Scientist: The starting design is a 63-residue minibinder against the ribonuclease P protein component from Lentisphaerota.

The target sequence is MGRDPVQFGKATLKKEEKLCLHSEFDYVRCSGREFPGRLMLMVVAESPNPSGGIPRFGVICSRRFSGKAVIRNRARRLIKESFRLIKNNIRPCNVLFITRKALLGKKLLDVQKEMMYLLAKANFWIKND

The binder starts as MSKLEKIIKRVISRMIENAEKKDPNAIHRGINIEDVIDMSDEDFDVFKKEMDKAVEILLKLLQ

Predicted structure:
Amino acid sequence: MGRDPVQFGKATLKKEEKLCLHSEFDYVRCSGREFPGRLMLMVVAESPNPSGGIPRFGVICSRRFSGKAVIRNRARRLIKESFRLIKNNIRPCNVLFITRKALLGKKLLDVQKEMMYLLAKANFWIKND
Amino acid sequence: MSKLEKIIKRVISRMIENAEKKDPNAIHRGINIEDVIDMSDEDFDVFKKEMDKAVEILLKLLQ
């Protein structure tokens, strides 16, 4: 993979675009549709707030992925950056990404490609072509 | 039966139970997160192929 990650429109990530509360994670886990990927499991639910017309994301990266905090934090940053770069092409939703060990050593483009694939499979990807 | 076969069978059983509710979104539920995140890449490829096949079949049956 030699290509740079692709940015779709404005890519500033706002605080409200992250899932913050335990209840928000529980909502997605309890009501979301599950889409397994090689690098991560994606769970996605419709936004519970009708006026909340933005995609929101969360990451679960536990000690099962790695016992080393530095490695876990890198994985979280890769997912955060991937989401930031593509969020303008995502329908409003609450989505959760749960890391798999295959993500170890992967780069931003790898994570972005899988994220786009999973979102498209779940019918949350907005095509501009 | 192997561990992978048990996981696949369990998920498909849950998908079938959920499909009986006549809700297409329920077909995409049934995964034990820990089973999938711990799965080897080789086992994951088999798992993914079987899950995609099952979803396709169940969606057609709901039509």
């Amino acid at each position: 993979m030699g290509r740079d990650p692709v940015q779709f429109g404005k890519a500033t990530l706002k605080k409200e675009e992250k899932l913050c509360l335990h209840s928000e994670f529980d909502y997605v886990r309890c009501s979301g549709r599950e889409f397994p990927g090689r690098l991560m499991l994606m769970v996605v639910a419709e936004s519970p707030n009708p006026s909340g017309g933005i995609p929101r994301f969360g990451v679960i990266c536990s000690r099962r992925f790695s016992g080393k905090a530095v490695i876990r934090n890198r994985a979280r940053r890769l997912i955060k950056e991937s989401f930031r770069l593509i969020k303008n092409n995502i329908r409003p939703c609450n989505v959760l990404f749960i890391t798999r060990k295959a993500l170890l050593g992967k780069k931003l483009l790898d994570v972005q490609k899988e994220m786009m694939y999973l979102l498209a499979k779940a019918n949350f990807w907005i095509k501009n072509d | 039966m192997s561990k992978l076969e048990k996981i696949i069978k369990r998920v498909i059983s849950r998908m079938i139970e959920n499909a009986e509710k006549k809700d297409p979104n329920a077909i995409h539920r049934g995964i034990n997160i820990e089973d999938v995140i711990d799965m080897s890449d080789e086992d994951f490829d088999v798992f993914k192929k079987e899950m995609d096949k099952a979803v396709e079949i169940l969606l057609k049956l709901l039509q």

How does it sit?

Colleague: A long loop and the second helix make the contacts. In the binder's loop, His28 rests against target Arg33 and Phe35, Ile31 and Ile33 reach target Leu41, and the stretch through Met39 runs past target Arg64 and Arg100. From the helix, Phe44 and Phe47 meet target Pro36, while Asp45 and Asp52 form salt bridges with target Arg38 and Lys121, respectively. All structures here are computed, and every outcome comes from comparing predicted interfaces, with nothing measured. Each candidate carries a swap in the best binder so far, which is called the template.

Scientist: What does leucine in place of Val36 do in the loop?

Colleague: The modelled interaction gets stronger, and this candidate becomes the template. Both residues make a backbone hydrogen bond to target Arg100, so the differences lie elsewhere. Binder Ile37 trades target Arg100 for Phe65 and Ile98, and the backbone of binder Glu34 bonds to target Arg64, although binder Asp52 loses its salt bridge. The longer side chain may help by reseating the loop.

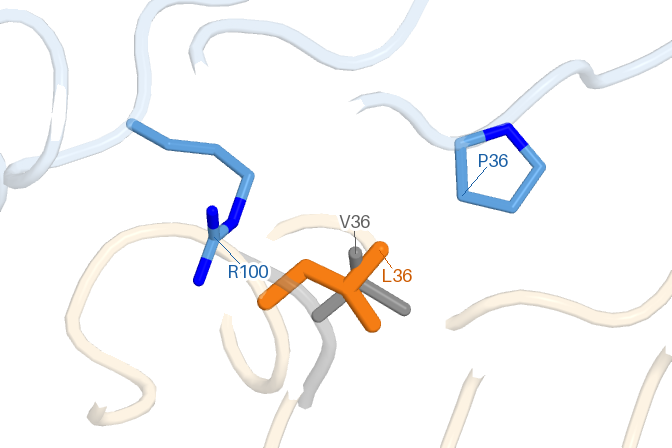
Leucine in place of Val36, with the old side chain gray, the new one orange, and target Pro36 and Arg100 blue. In every panel, a dashed line is a polar contact in that particular model; only those that persist from model to model count as bonds in the text.

Scientist: And leucine in place of Phe47, in the second helix?

Colleague: Predicted affinity is much lower. Phenylalanine lies against target Pro36, whereas leucine finds no consistent partner, and binder Ile37 loses its contacts with target Phe65 and Lys101. Aromatic faces pack well against proline rings, and the smaller leucine probably cannot cover the same surface.

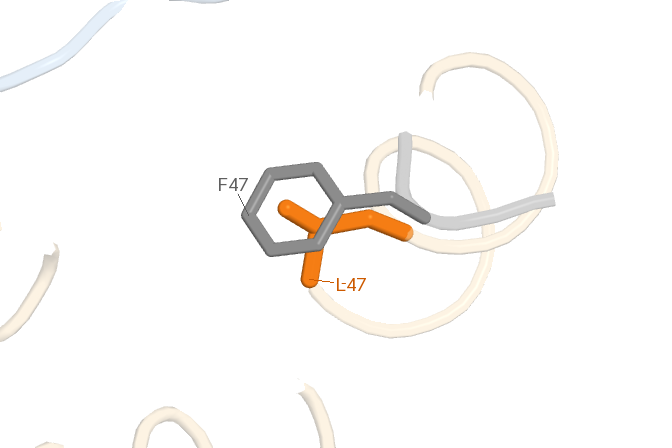
Leucine in place of Phe47, with the old binder overlaid on the new pose and no target residue drawn.

Scientist: What about tyrosine in place of His28, in the loop?

Colleague: That raises predicted affinity, so Tyr28 joins Leu36 in the template. Like histidine, it touches target Arg33 and Phe35 and pairs its backbone with that of target Glu34. Nearby, binder Gly30 gains a backbone hydrogen bond with target Gly32. The larger ring plausibly covers the arginine and phenylalanine better, steadying the loop along the target strand.

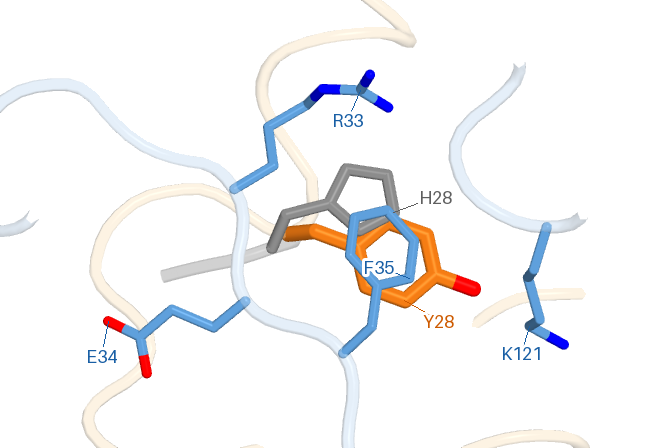
Tyrosine in place of His28, with target Arg33, Glu34, Phe35 and Lys121.

Scientist: How does valine in place of Ile31 fare?

Colleague: The modelled interaction gets far weaker. Either loop residue touches target Glu34 and bonds to it through the backbone, but with valine, binder Asn32 and Ile33 lose their own backbone bonds to that glutamate. Removing one carbon may change how the loop packs, though the direct contacts don't explain so large a drop.

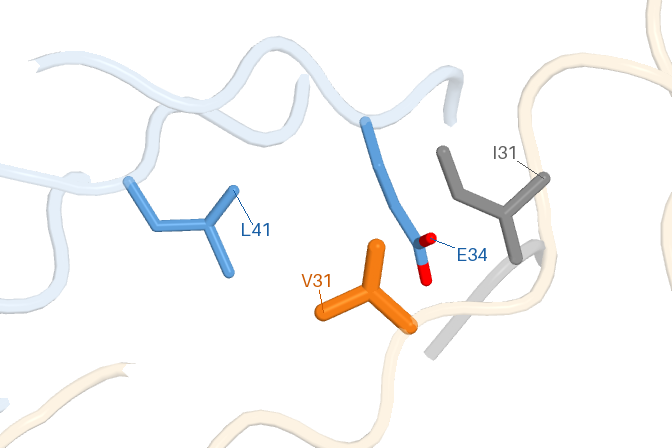
Valine in place of Ile31, with target Glu34 and Leu41.

Scientist: Suppose the binder's loop has aspartate in place of Glu34.

Colleague: Predicted affinity is about the same, and the template keeps glutamate. The shorter acid preserves the backbone bond to target Arg64 and adds a salt bridge with target Arg29. Charged groups give up some contact with water in order to pair, which may cancel the benefit.

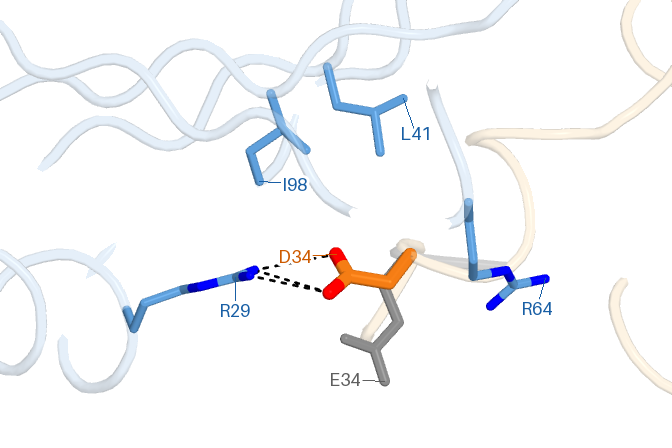
Aspartate in place of binder Glu34, with target Arg29, Leu41, Arg64 and Ile98.

Scientist: Further along the loop, what comes of leucine in place of Ile37?

Colleague: This candidate has lower predicted affinity. Leucine still meets target Arg64 and Ile98 and also reaches Arg100, but the backbone pairing with target Lys101 disappears. Isoleucine branches right next to the backbone, which favors an extended chain and may position it for that bond.

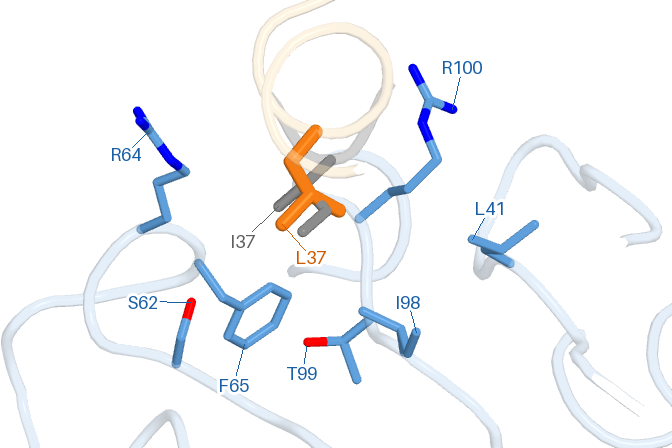
Leucine in place of Ile37, among target residues including Arg64, Phe65, Ile98 and Arg100.

Scientist: What happens with tyrosine in place of Met51, in the second helix?

Colleague: The modelled interaction holds about level, so methionine stays. Tyrosine keeps the contact with target Pro36 and adds a hydrogen bond to the backbone of target Glu34, while binder Asn32 and Ile33 lose their bonds to that residue. Those loop bonds can evidently go without a net penalty, so their loss alone is a poor explanation for other outcomes.

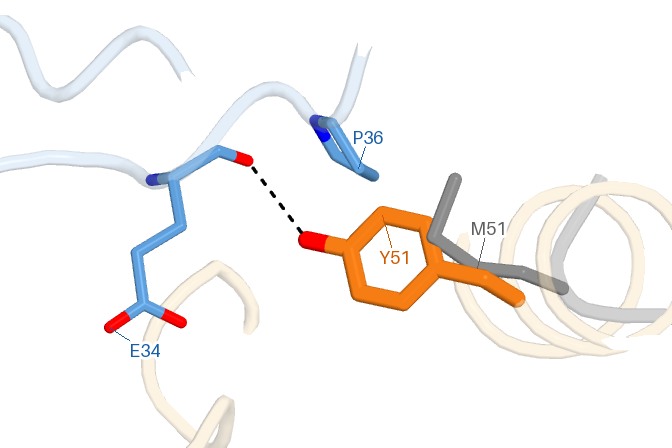
Tyrosine in place of Met51, with target Glu34 and Pro36.

Scientist: And a charge reversal in the binder's loop, glutamate in place of Arg29?

Colleague: Predicted affinity hardly moves, and the swap is not carried forward. Arginine lies against target Ser31 and bonds to its backbone, while glutamate only grazes target Gly32 and Arg33. The arginine's contacts appear to contribute little.

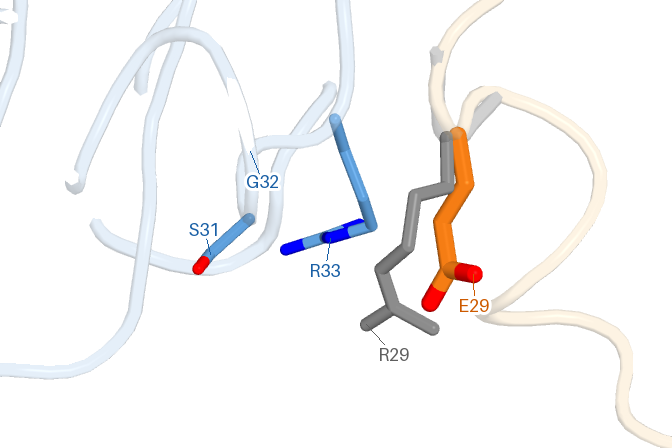
Glutamate in place of binder Arg29, with target Ser31, Gly32 and Arg33.

Scientist: What does valine in place of Ile37 give?

Colleague: Much the same predicted affinity, leaving the template as it is. Valine stays against target Arg64, touches Phe65 instead of Ile98, and retains the backbone pairing with target Lys101. It shares isoleucine's branch point, which leucine lacks, supporting the idea that shape near the backbone matters more here than size.

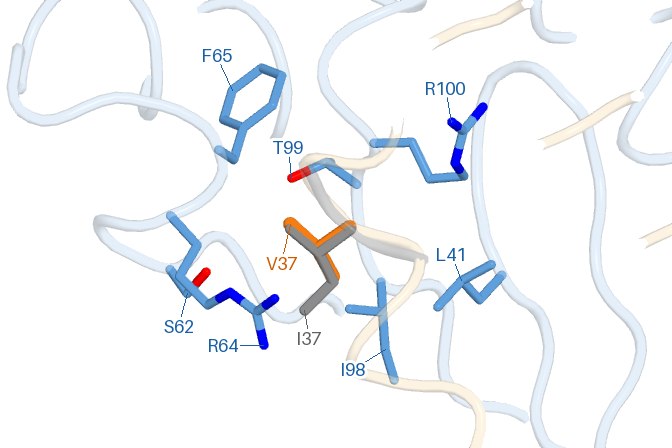
Valine in place of Ile37, among target residues including Arg64, Phe65 and Ile98.

Scientist: In the second helix, how about tyrosine in place of Phe44?

Colleague: Predicted affinity falls sharply. Phenylalanine nestles among target Pro36, Gly37, Arg38 and Arg100. Tyrosine keeps Pro36 and Arg100 and hydrogen-bonds to the backbone of Gly37, but loses the packing against Gly37 and Arg38. Making room for the hydroxyl probably shifts the ring out of a close fit.

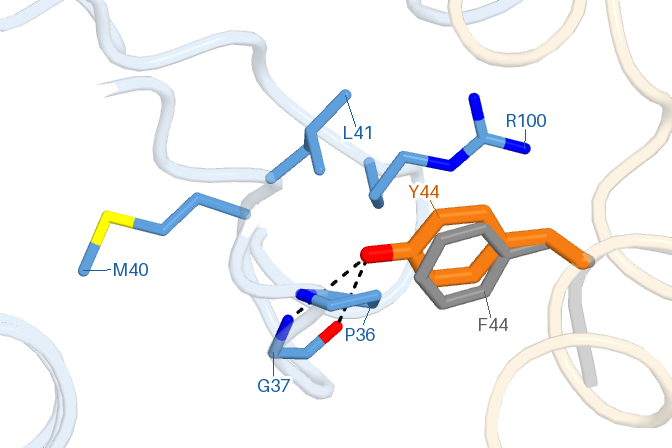
Tyrosine in place of Phe44, with the old binder overlaid on the new pose near target Pro36, Gly37 and Arg100.

Scientist: What is the effect of alanine in place of Gly30?

Colleague: The modelled interaction is about as strong as before, and glycine remains. Glycine's backbone bond with target Gly32 gives way to one from alanine's backbone to target Glu34. The loop seems able to absorb a methyl group by changing partners.

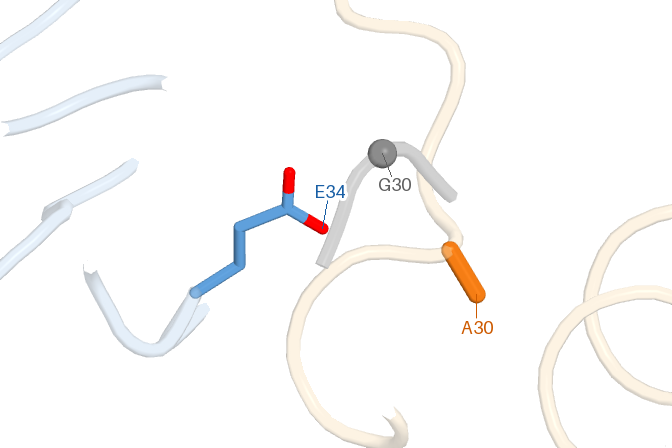
Alanine in place of Gly30, with the old binder overlaid on the new pose beside target Glu34.

Scientist: And arginine in place of the binder's Glu34?

Colleague: There is no real change in predicted affinity, so the template stands. The backbone bond to target Arg64 is lost, and the new arginine lies against that residue despite their shared positive charge. Since both acids and a base fare alike, charge at this position seems unimportant.

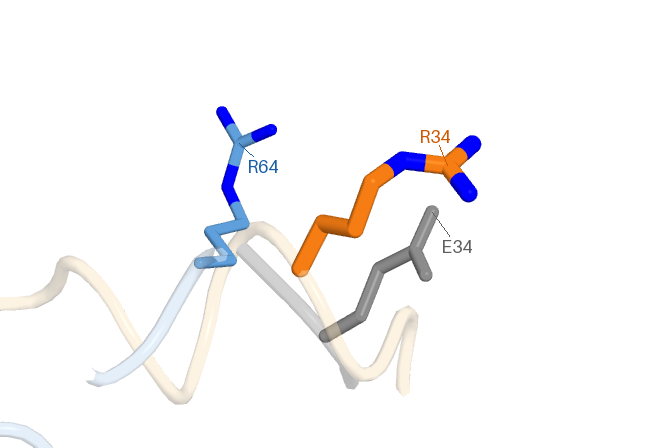
Arginine in place of binder Glu34, with the old binder overlaid on the new pose beside target Arg64.

Scientist: How does the binder do with lysine in place of Arg29?

Colleague: Its predicted affinity roughly matches the template's, and arginine stays. Lysine preserves the positive charge and the contact with target Ser31, but not the hydrogen bond to its backbone. That bond again looks dispensable.

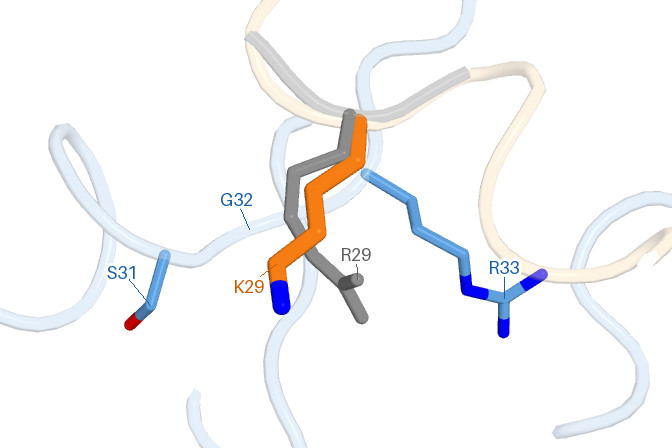
Lysine in place of binder Arg29, with target Ser31, Gly32 and Arg33.

Scientist: What about alanine in place of that same Arg29?

Colleague: The modelled interaction is essentially unchanged, and so the template is kept. Alanine gives up target Ser31 and merely brushes Gly32 and Arg33. With acidic, basic and small residues all comparable, this side chain probably bears little of the load.

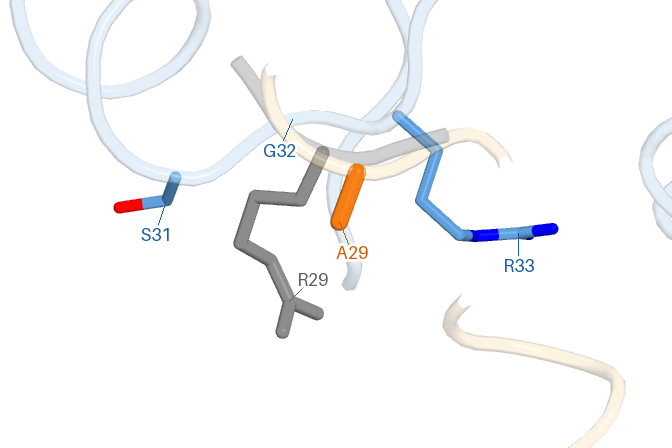
Alanine in place of binder Arg29, with target Ser31, Gly32 and Arg33.

Scientist: Back in the helix, what follows from leucine in place of Met51?

Colleague: Predicted affinity stays about where it is, and methionine is retained. Leucine touches target Pro36, just as methionine and tyrosine do. This position seems to accept sizeable hydrophobic groups of quite different shapes.

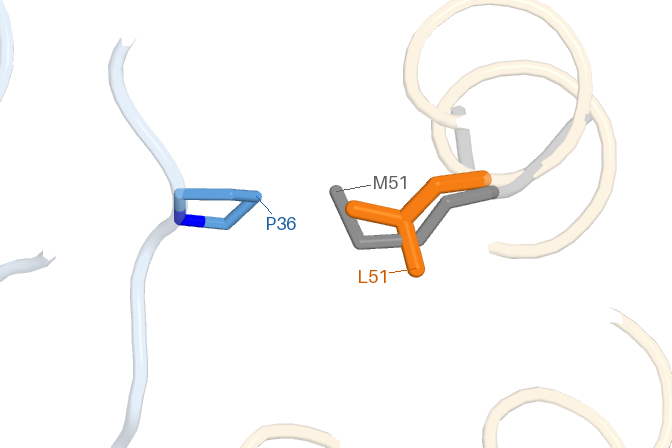
Leucine in place of Met51, with target Pro36.

Scientist: And glutamine in place of Tyr28?

Colleague: The modelled interaction gets weaker. Glutamine maintains the backbone pairing with target Glu34 and the contact with Arg33, but no longer meets target Phe35. Histidine and tyrosine both do, which suggests that a ring suits this spot better than a flexible polar chain.

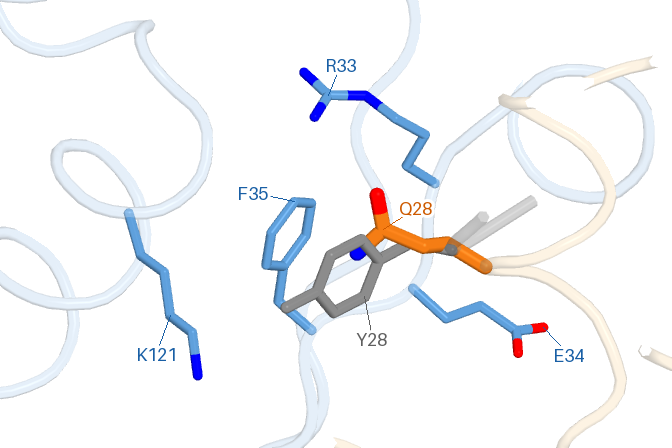
Glutamine in place of Tyr28, with target Arg33, Glu34, Phe35 and Lys121.

Scientist: Where does leucine in place of Phe44 leave things?

Colleague: With far lower predicted affinity. Leucine touches only target Arg38, giving up Pro36, Gly37 and Arg100. Taken with the tyrosine candidate, this suggests that the site favors a broad, flat ring without a polar tip.

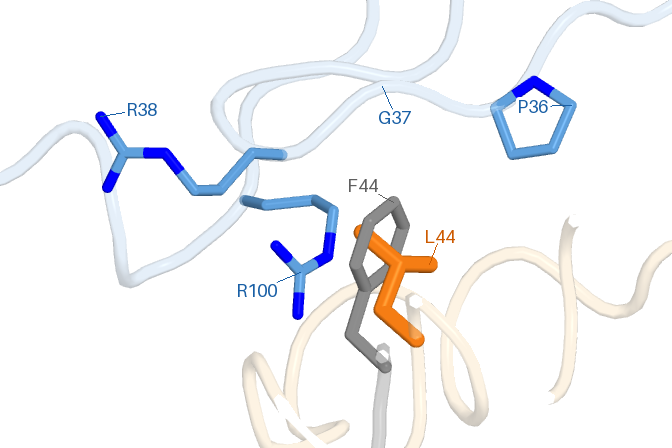
Leucine in place of Phe44, with target Pro36, Gly37, Arg38 and Arg100.

Scientist: What does the loop make of leucine in place of Ile31?

Colleague: The swap weakens the modelled interaction. Leucine keeps isoleucine's packing and backbone bond with target Glu34 and even adds target Pro36, so its own contacts don't account for the result. As valine fares poorly too, both size and branching may matter in shaping this part of the loop.

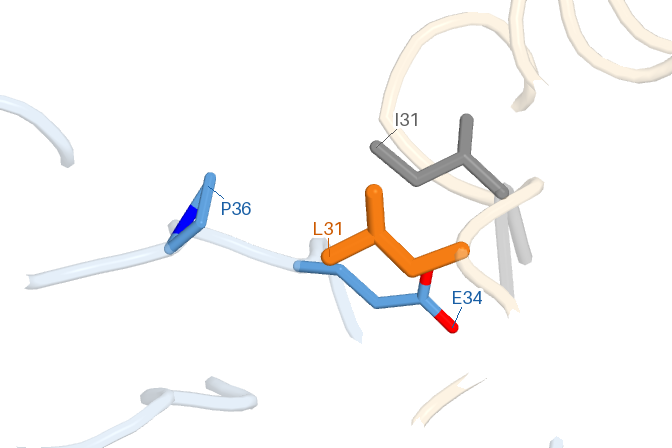
Leucine in place of Ile31, with target Glu34 and Pro36.

Scientist: And glutamate in place of Leu36?

Colleague: Predicted affinity is much lower, and the binder's placement is too uncertain for new contacts to be described. In the template, this loop leucine rests on target Leu41 while its backbone bonds to target Arg100. Putting a charge against that nonpolar surface is probably costly, whereas valine and leucine both match its chemistry.

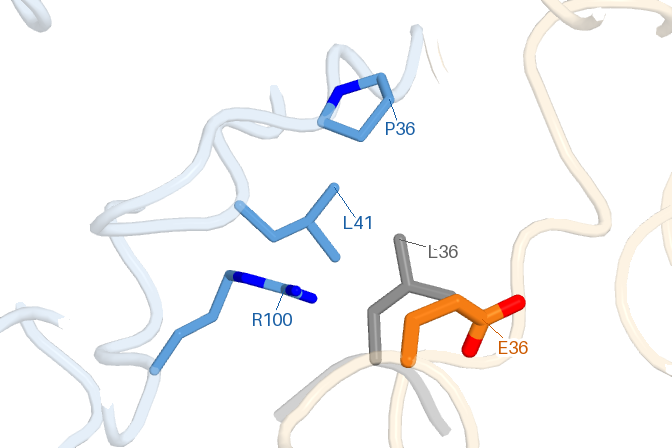
Glutamate in place of Leu36, with target Pro36, Leu41 and Arg100.

Scientist: Which design comes out best overall?

Colleague: The one with leucine in place of Val36 and tyrosine in place of His28. Its predicted affinity is much higher than the starting design's, and its interface is modelled with confidence.

Its sequence is MSKLEKIIKRVISRMIENAEKKDPNAIYRGINIEDLIDMSDEDFDVFKKEMDKAVEILLKLLQ

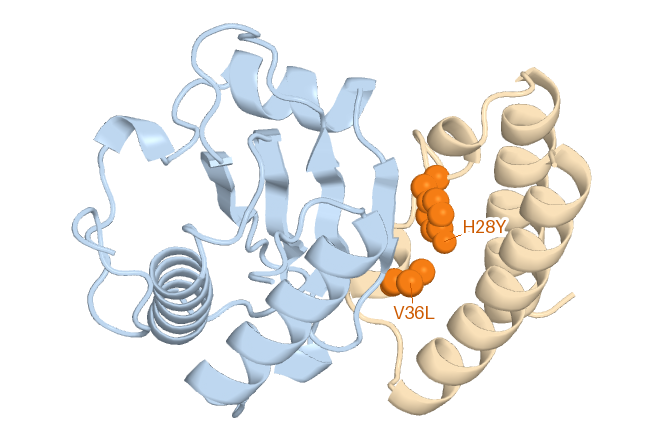
The whole final complex, with the target pale blue, the binder pale orange, and binder Tyr28 and Leu36 as orange spheres.

Scientist: So what does this target want from a binder?

Colleague: The predictions favor closely fitting aromatic and aliphatic side chains, with a loop that offers backbone hydrogen bonds to target Glu34, Arg100 and Lys101. On the binder's helix, that means phenylalanine at 44 and 47, around target Pro36. In the binder's loop, it means tyrosine at 28 against target Arg33 and Phe35, isoleucine at 31, leucine at 36 against target Leu41, and isoleucine or valine at 37. Binder positions 29, 30, 34 and 51 tolerate the swaps tried, with no clear predicted gain even from an added salt bridge or hydrogen bond.

The predictions argue against trading either phenylalanine for leucine, adding a hydroxyl at 44, removing the ring at 28 or putting an acid at 36. They also disfavor valine or leucine at 31 and leucine at 37, where a side chain's shape appears to matter as well as its hydrophobicity.